The binder, an antibody Fv, covered a surface of helices and loops on a polymerase nucleotidyl transferase domain-containing protein from Lachnospiraceae. All structures and binding outcomes described here were computed rather than measured.

Target sequence: MNEIVLNDEIIEKVKKETTEMVKAVMGKDLVKVVLYGSCARGNYTQDSDIDIALITDCDRLEVKKYNSRIAEISMKLAMKYFSIVNFVCLPYAEFNQKKSWYSYFRNIDSEGEVLYG

Starting design: VH: QVQLQQSGPRLVRPSQTLSLTCAISGDSVSNTDVVWSWIRQSPSRGLEWLGKTYYQDRWKNDYAVSVKSRITVNPDTSRNQFTLQLNSVTPEDTALYYCARIDTDTPHYGSEFDYWGQGTLVTVSS VL: QSALTQPASVSGSPGQSITISCTGTSSISERSYDYSWYQQHPDKAPKVLLYEVSQRASGVSSRFSGSKSGNTASLTISGLQAEDQADYHCSSLDNSAKGVFGGGTKLTVL

Binder residues carry the prefix H: (heavy chain) or L: (light chain), and target residues have none. Numbering is sequential along each chain and follows no antibody scheme.

The site combined an aromatic-rich stretch, from Trp101 to Arg106, with a charged patch around Asp59, Arg60 and Glu62. The heavy chain covered most of the aromatic stretch, while the light chain faced the charged patch, Gln97 and Lys98. The starting design served as the first lead.

## Mutant 1: H:Asp33Leu and H:Asp103Val

Combining H:Asp33Leu in CDR-H1 with H:Asp103Val in CDR-H3 gave a far poorer predicted binder than the starting design. H:Asp33 had hydrogen-bonded to Ser103, whereas H:Asp103 had only grazed Tyr102. The mutant could not be placed reliably on the target. A leucine side chain cannot supply the bond to Ser103, but either replacement may have caused the decline.

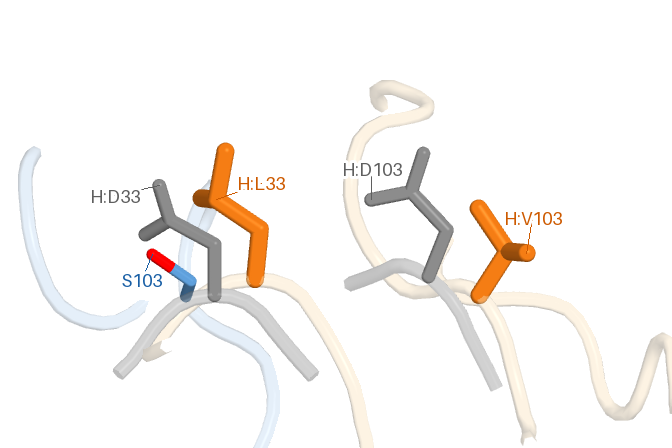
H:Asp33Leu and H:Asp103Val overlaid on the earlier design's pose, with old side chains in gray, new ones in orange and the target's Ser103 in blue. In every panel, a dashed line is a polar contact in that particular model; only those that persist from model to model count as bonds in the text.

## Mutant 2: H:Gly110Glu

H:Gly110Glu, in CDR-H3, scored far below the current lead. The glycine backbone had formed a hydrogen bond with Tyr102, and no dependable binding pose emerged with glutamate. This close approach probably left little room for a long, charged side chain.

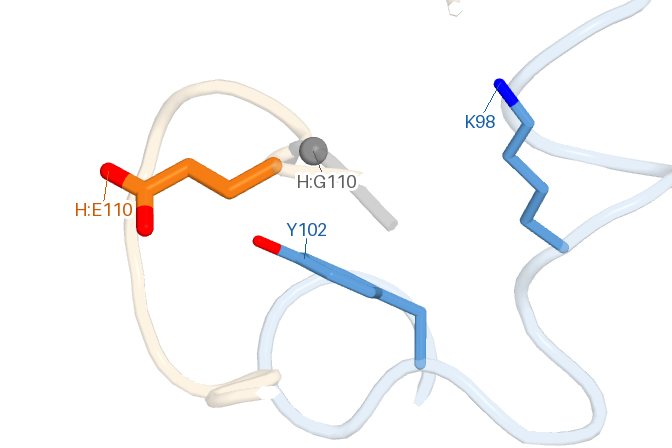
Close-up of H:Gly110Glu with the target's Lys98 and Tyr102.

## Mutant 3: H:Thr104Leu and L:Arg31Asn

The mutant carrying H:Thr104Leu in CDR-H3 and L:Arg31Asn in CDR-L1 was expected to be a much weaker binder. H:Thr104 had rested against Trp101, Tyr102 and Ser103 and hydrogen-bonded to the backbone of Ser103 and Tyr104. L:Arg31 had formed salt bridges with Asp57 and Glu62. The new pose was uncertain, and losing the threonine hydroxyl, the arginine charge or both could explain the result.

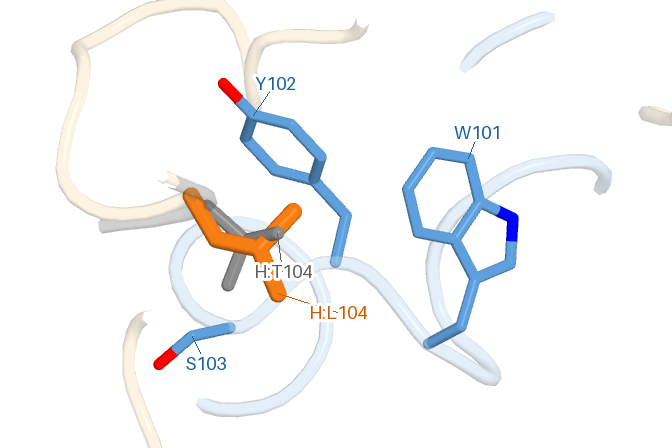
H:Thr104Leu overlaid on the earlier design's pose, beside Trp101, Tyr102 and Ser103.

## Mutant 4: H:Gln56Asn

H:Gln56Asn, in CDR-H2, scored above the starting design, and this mutant became the current lead. Asparagine kept the packing against Arg106 and added a hydrogen bond to the Ser100 backbone, suggesting that the shorter side chain positioned its amide better. Elsewhere, the H:Asp103 backbone bonded to Tyr102, and H:Tyr109 gained contact with Pro91 and Glu94.

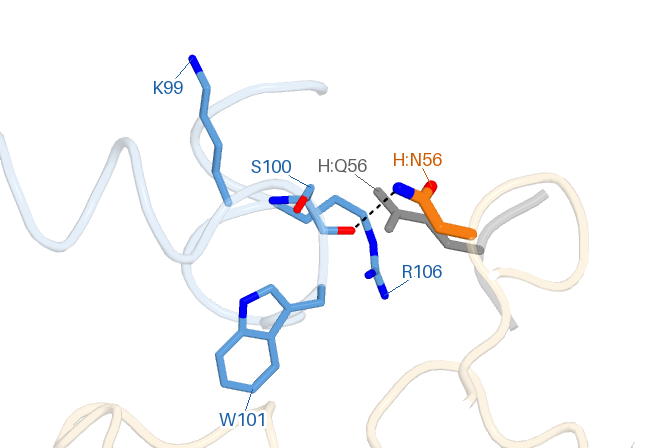
H:Gln56Asn among the target's Lys99, Ser100, Trp101 and Arg106.

## Mutant 5: H:Val35Leu and L:Tyr33Trp

Together, H:Val35Leu in CDR-H1 and L:Tyr33Trp in CDR-L1 were predicted to be very harmful. Leucine packed against Trp101, which valine had only brushed, but H:Lys52 lost its contact with that residue. Tryptophan retained the tyrosine's contacts with Arg60 and Leu61 but not Asp59. The added bulk may have displaced neighboring groups, although the two effects could not be separated.

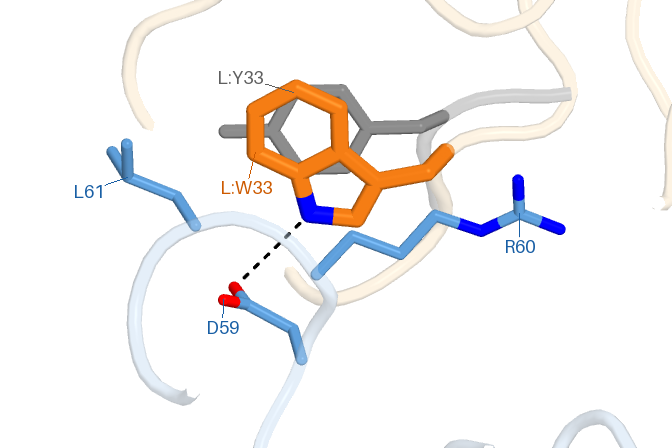
L:Tyr33Trp shown with Asp59, Arg60 and Leu61.

## Mutant 6: H:Tyr54Ile and L:Arg31Phe

Pairing H:Tyr54Ile in CDR-H2 with L:Arg31Phe produced a much poorer predicted binder. Isoleucine still lay against Trp101, though H:Lys52 again lost that contact. Phenylalanine rested on Asp59, giving up the arginine's salt bridge to Glu62 and hydrogen bond to the Asp57 backbone. As in mutant 3, removing a positive charge beside acidic residues was a plausible cause, but it was not tested alone.

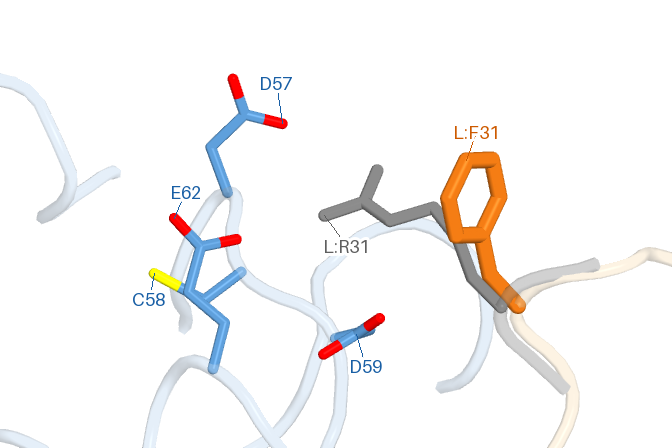
L:Arg31Phe with the target's Asp57, Cys58, Asp59 and Glu62.

## Mutant 7: H:His108Gly

H:His108Gly, in CDR-H3, was predicted to be harmless, but it offered no gain and was not kept. Both residues hydrogen-bonded to Arg60 through their backbone, which probably explains why the histidine ring was dispensable.

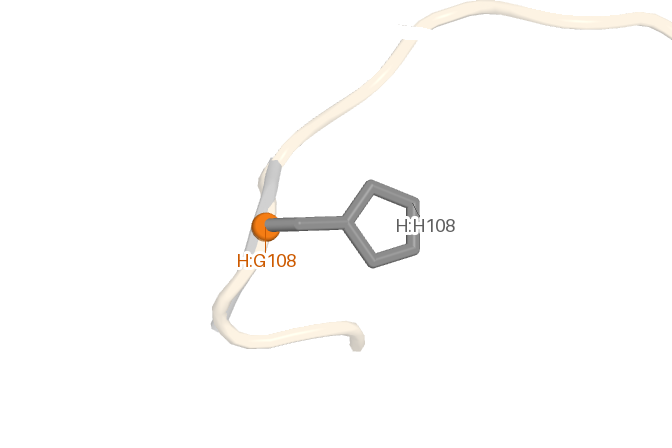
Close-up of H:His108Gly, with no target residue near enough to be drawn.

## Mutant 8: H:Thr106Tyr

With H:Thr106Tyr in CDR-H3, the design scored far below the current lead. The threonine's hydrogen bond to Tyr102 gave way to packing against Tyr104, and H:Pro107 lost its own contact with Tyr104. The large ring appeared to sacrifice a polar bond for a surface that its neighbor had already covered.

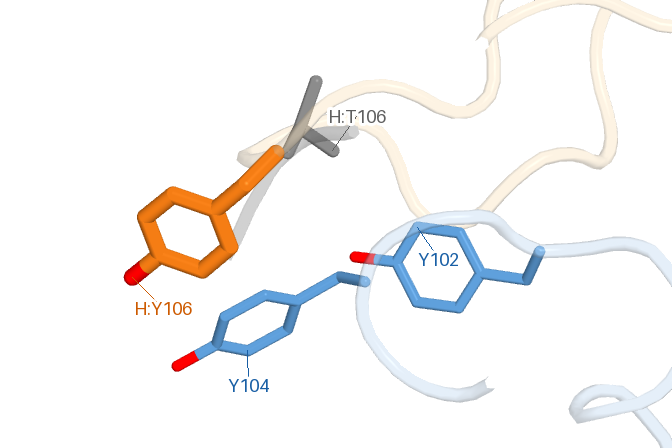
H:Thr106Tyr beside the target's Tyr102 and Tyr104.

## Mutant 9: H:Asp105His

The CDR-H3 replacement H:Asp105His was expected to yield a far weaker binder. Aspartate had made only glancing contact with Tyr102, Ser103, Tyr104 and Asn107. Histidine had no persistent partner on the target, and H:Tyr109 lost its packing against Tyr104. These modest changes did not explain the size of the decline.

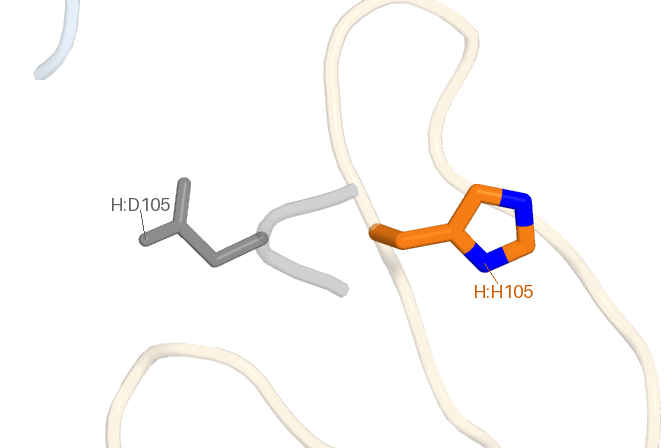
H:Asp105His with the earlier binder overlaid on the new pose and no target residue close enough to show.

## Mutant 10: L:Tyr33Met and L:Ala97Asp

Introducing L:Tyr33Met in CDR-L1 and L:Ala97Asp in CDR-L3 gave a better predicted binder, and both joined H:Asn56 in the current lead. Methionine lost the contact with Asp59 but stayed against Arg60 and Leu61, and its backbone bonded to Arg60. Alanine had touched only Gln97, whereas aspartate hydrogen-bonded to Gln97 and Trp101 and formed a salt bridge with Lys98. A carboxylate seemed well suited to these hydrogen-bond donors, although the gain could be assigned only to the pair.

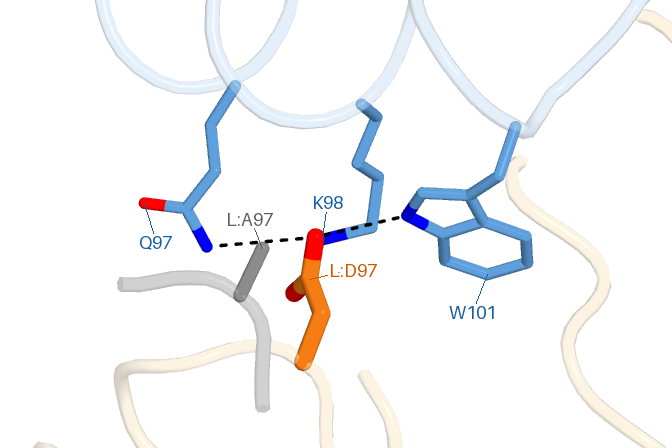
L:Ala97Asp with the target's Gln97, Lys98 and Trp101.

## Mutant 11: H:Asp103Glu

H:Asp103Glu was predicted to be severely harmful. Aspartate had scarcely reached Tyr102, yet with glutamate the binder had no well-defined position on the target. Because the charge was unchanged, the extra methylene may have disturbed the shape of CDR-H3.

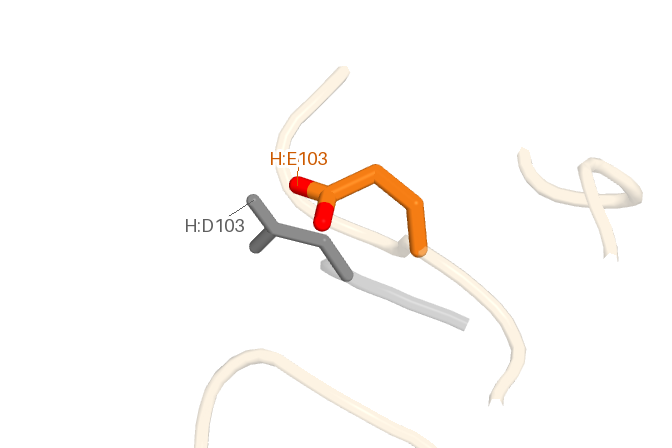
H:Asp103Glu overlaid on the earlier design's pose, with no target residue within drawing range.

## Mutant 12: H:Asp105Asn

H:Asp105Asn scored about level with the current lead and was not carried forward. Asparagine made the same light contacts with Ser103, Tyr104 and Asn107, although H:Tyr109 lost contact with Glu94 and L:Asp97 lost its salt bridge to Lys98. Taken with the histidine result, this suggested that a compact shape mattered more here than charge.

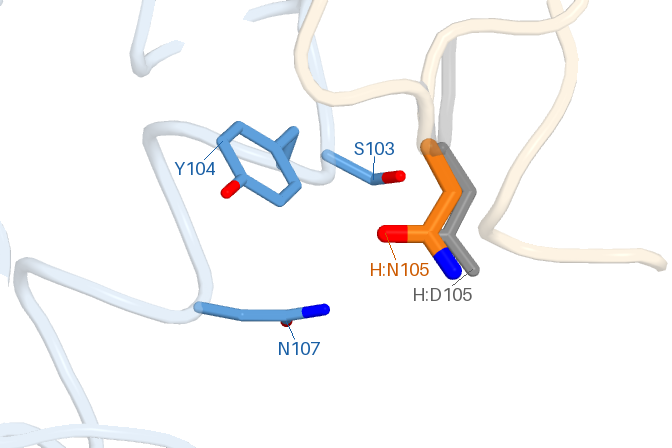
H:Asp105Asn shown with Ser103, Tyr104 and Asn107.

## Mutant 13: H:Asp103Asn

The H:Asp103Asn mutant was a comparable predicted binder, so the current lead stood. Like aspartate, asparagine only skimmed Tyr102. The position therefore appeared to need the size and shape of aspartate but not its charge, consistent with the results for glutamate and the valine-containing pair.

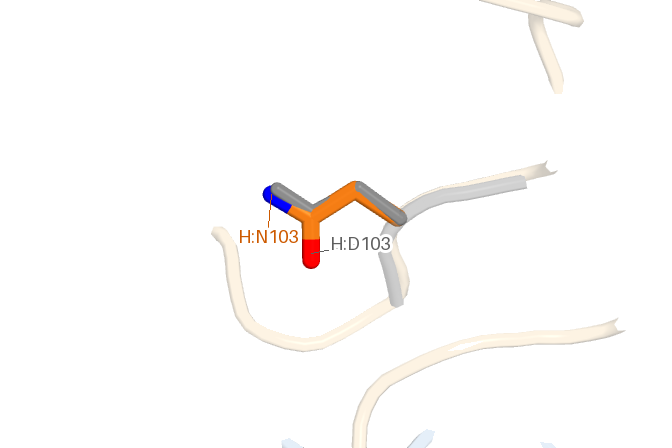
Close-up of H:Asp103Asn, with no target residue close enough to appear.

## Mutant 14: H:Pro107Ser

H:Pro107Ser, in CDR-H3, was predicted to be neutral and was not adopted. Serine preserved the packing against Tyr104, while the H:Tyr109 backbone gained a bond to Tyr102 and L:Arg31 came against Asp59. The loop apparently did not depend on the rigidity of proline.

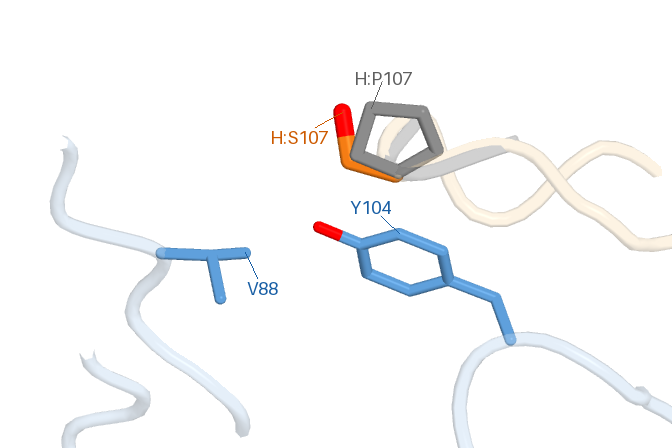
H:Pro107Ser beside the target's Val88 and Tyr104.

## Mutant 15: H:Tyr109Glu

H:Tyr109Glu, in CDR-H3, was predicted to be helpful and entered the current lead. Tyrosine had lain against Arg60, Leu90, Pro91, Glu94 and Phe105 and hydrogen-bonded to the Cys89 backbone. Glutamate contacted only Arg60 and Glu94, forming a salt bridge with the arginine. Arg60 also gained a bond to the H:Pro107 backbone while losing its contact with L:Met33 and its salt bridge with L:Asp34. The new charge pairing may have outweighed both the lost packing and the nearby negative charge of Glu94.

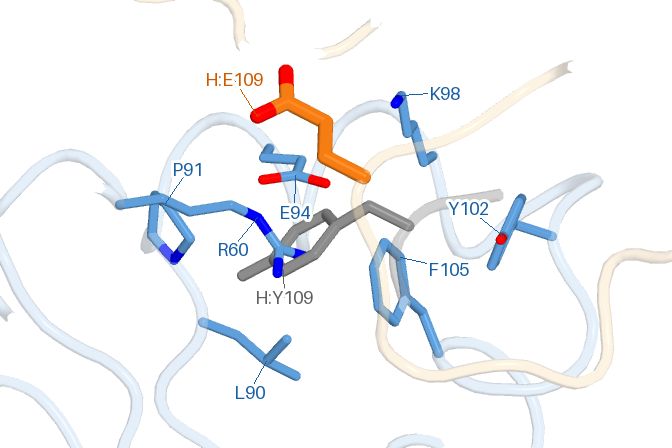
H:Tyr109Glu with Arg60, Leu90, Pro91, Glu94, Lys98, Tyr102 and Phe105.

## Final design and target preferences

The best design overall carried H:Gln56Asn, H:Tyr109Glu, L:Tyr33Met and L:Ala97Asp. It was expected to be a much stronger binder than the starting design, and its interface was modelled with confidence.

Final sequence: VH: QVQLQQSGPRLVRPSQTLSLTCAISGDSVSNTDVVWSWIRQSPSRGLEWLGKTYYNDRWKNDYAVSVKSRITVNPDTSRNQFTLQLNSVTPEDTALYYCARIDTDTPHEGSEFDYWGQGTLVTVSS VL: QSALTQPASVSGSPGQSITISCTGTSSISERSMDYSWYQQHPDKAPKVLLYEVSQRASGVSSRFSGSKSGNTASLTISGLQAEDQADYHCSSLDNSDKGVFGGGTKLTVL

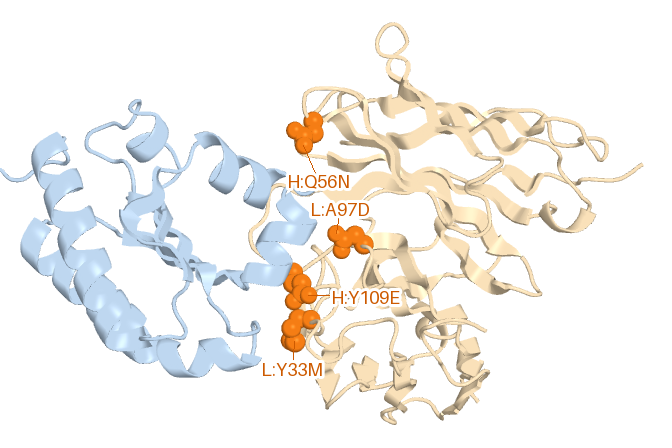
The whole final complex, with the target in pale blue, the binder in pale orange and side chains that differ from the start as orange spheres.

The predictions favored a CDR-H3 with small or polar residues along the Trp101 to Tyr104 stretch. This meant glycine at H:110, threonine at H:106 and probably H:104, and aspartate or asparagine at H:103 and H:105. Serine at H:107 and glycine at H:108 were each tolerated. H:Val35, H:Lys52, H:Tyr54 and L:Leu93 surrounded Trp101, H:Asp33 bonded to Ser103, and the shorter amide was preferred at H:56, beside Ser100.

Elsewhere, the predictions favored complementary charges and hydrogen bonds. H:Glu109 and L:Glu52 paired with Arg60, L:Asp34 with Lys98, and L:Arg31 with Asp59 and Glu62. L:Asp97, bonded to Gln97 and Trp101, was favored jointly with L:Met33 against Leu61.

The clearest changes to avoid were the larger side chains tested at H:103, H:105, H:106 and H:110, each of which sharply lowered predicted binding on its own. The predictions also disfavored replacing H:Asp33, H:Tyr54, H:Thr104 or L:Arg31 and adding bulk at H:35 or L:33, although that evidence came only from paired replacements.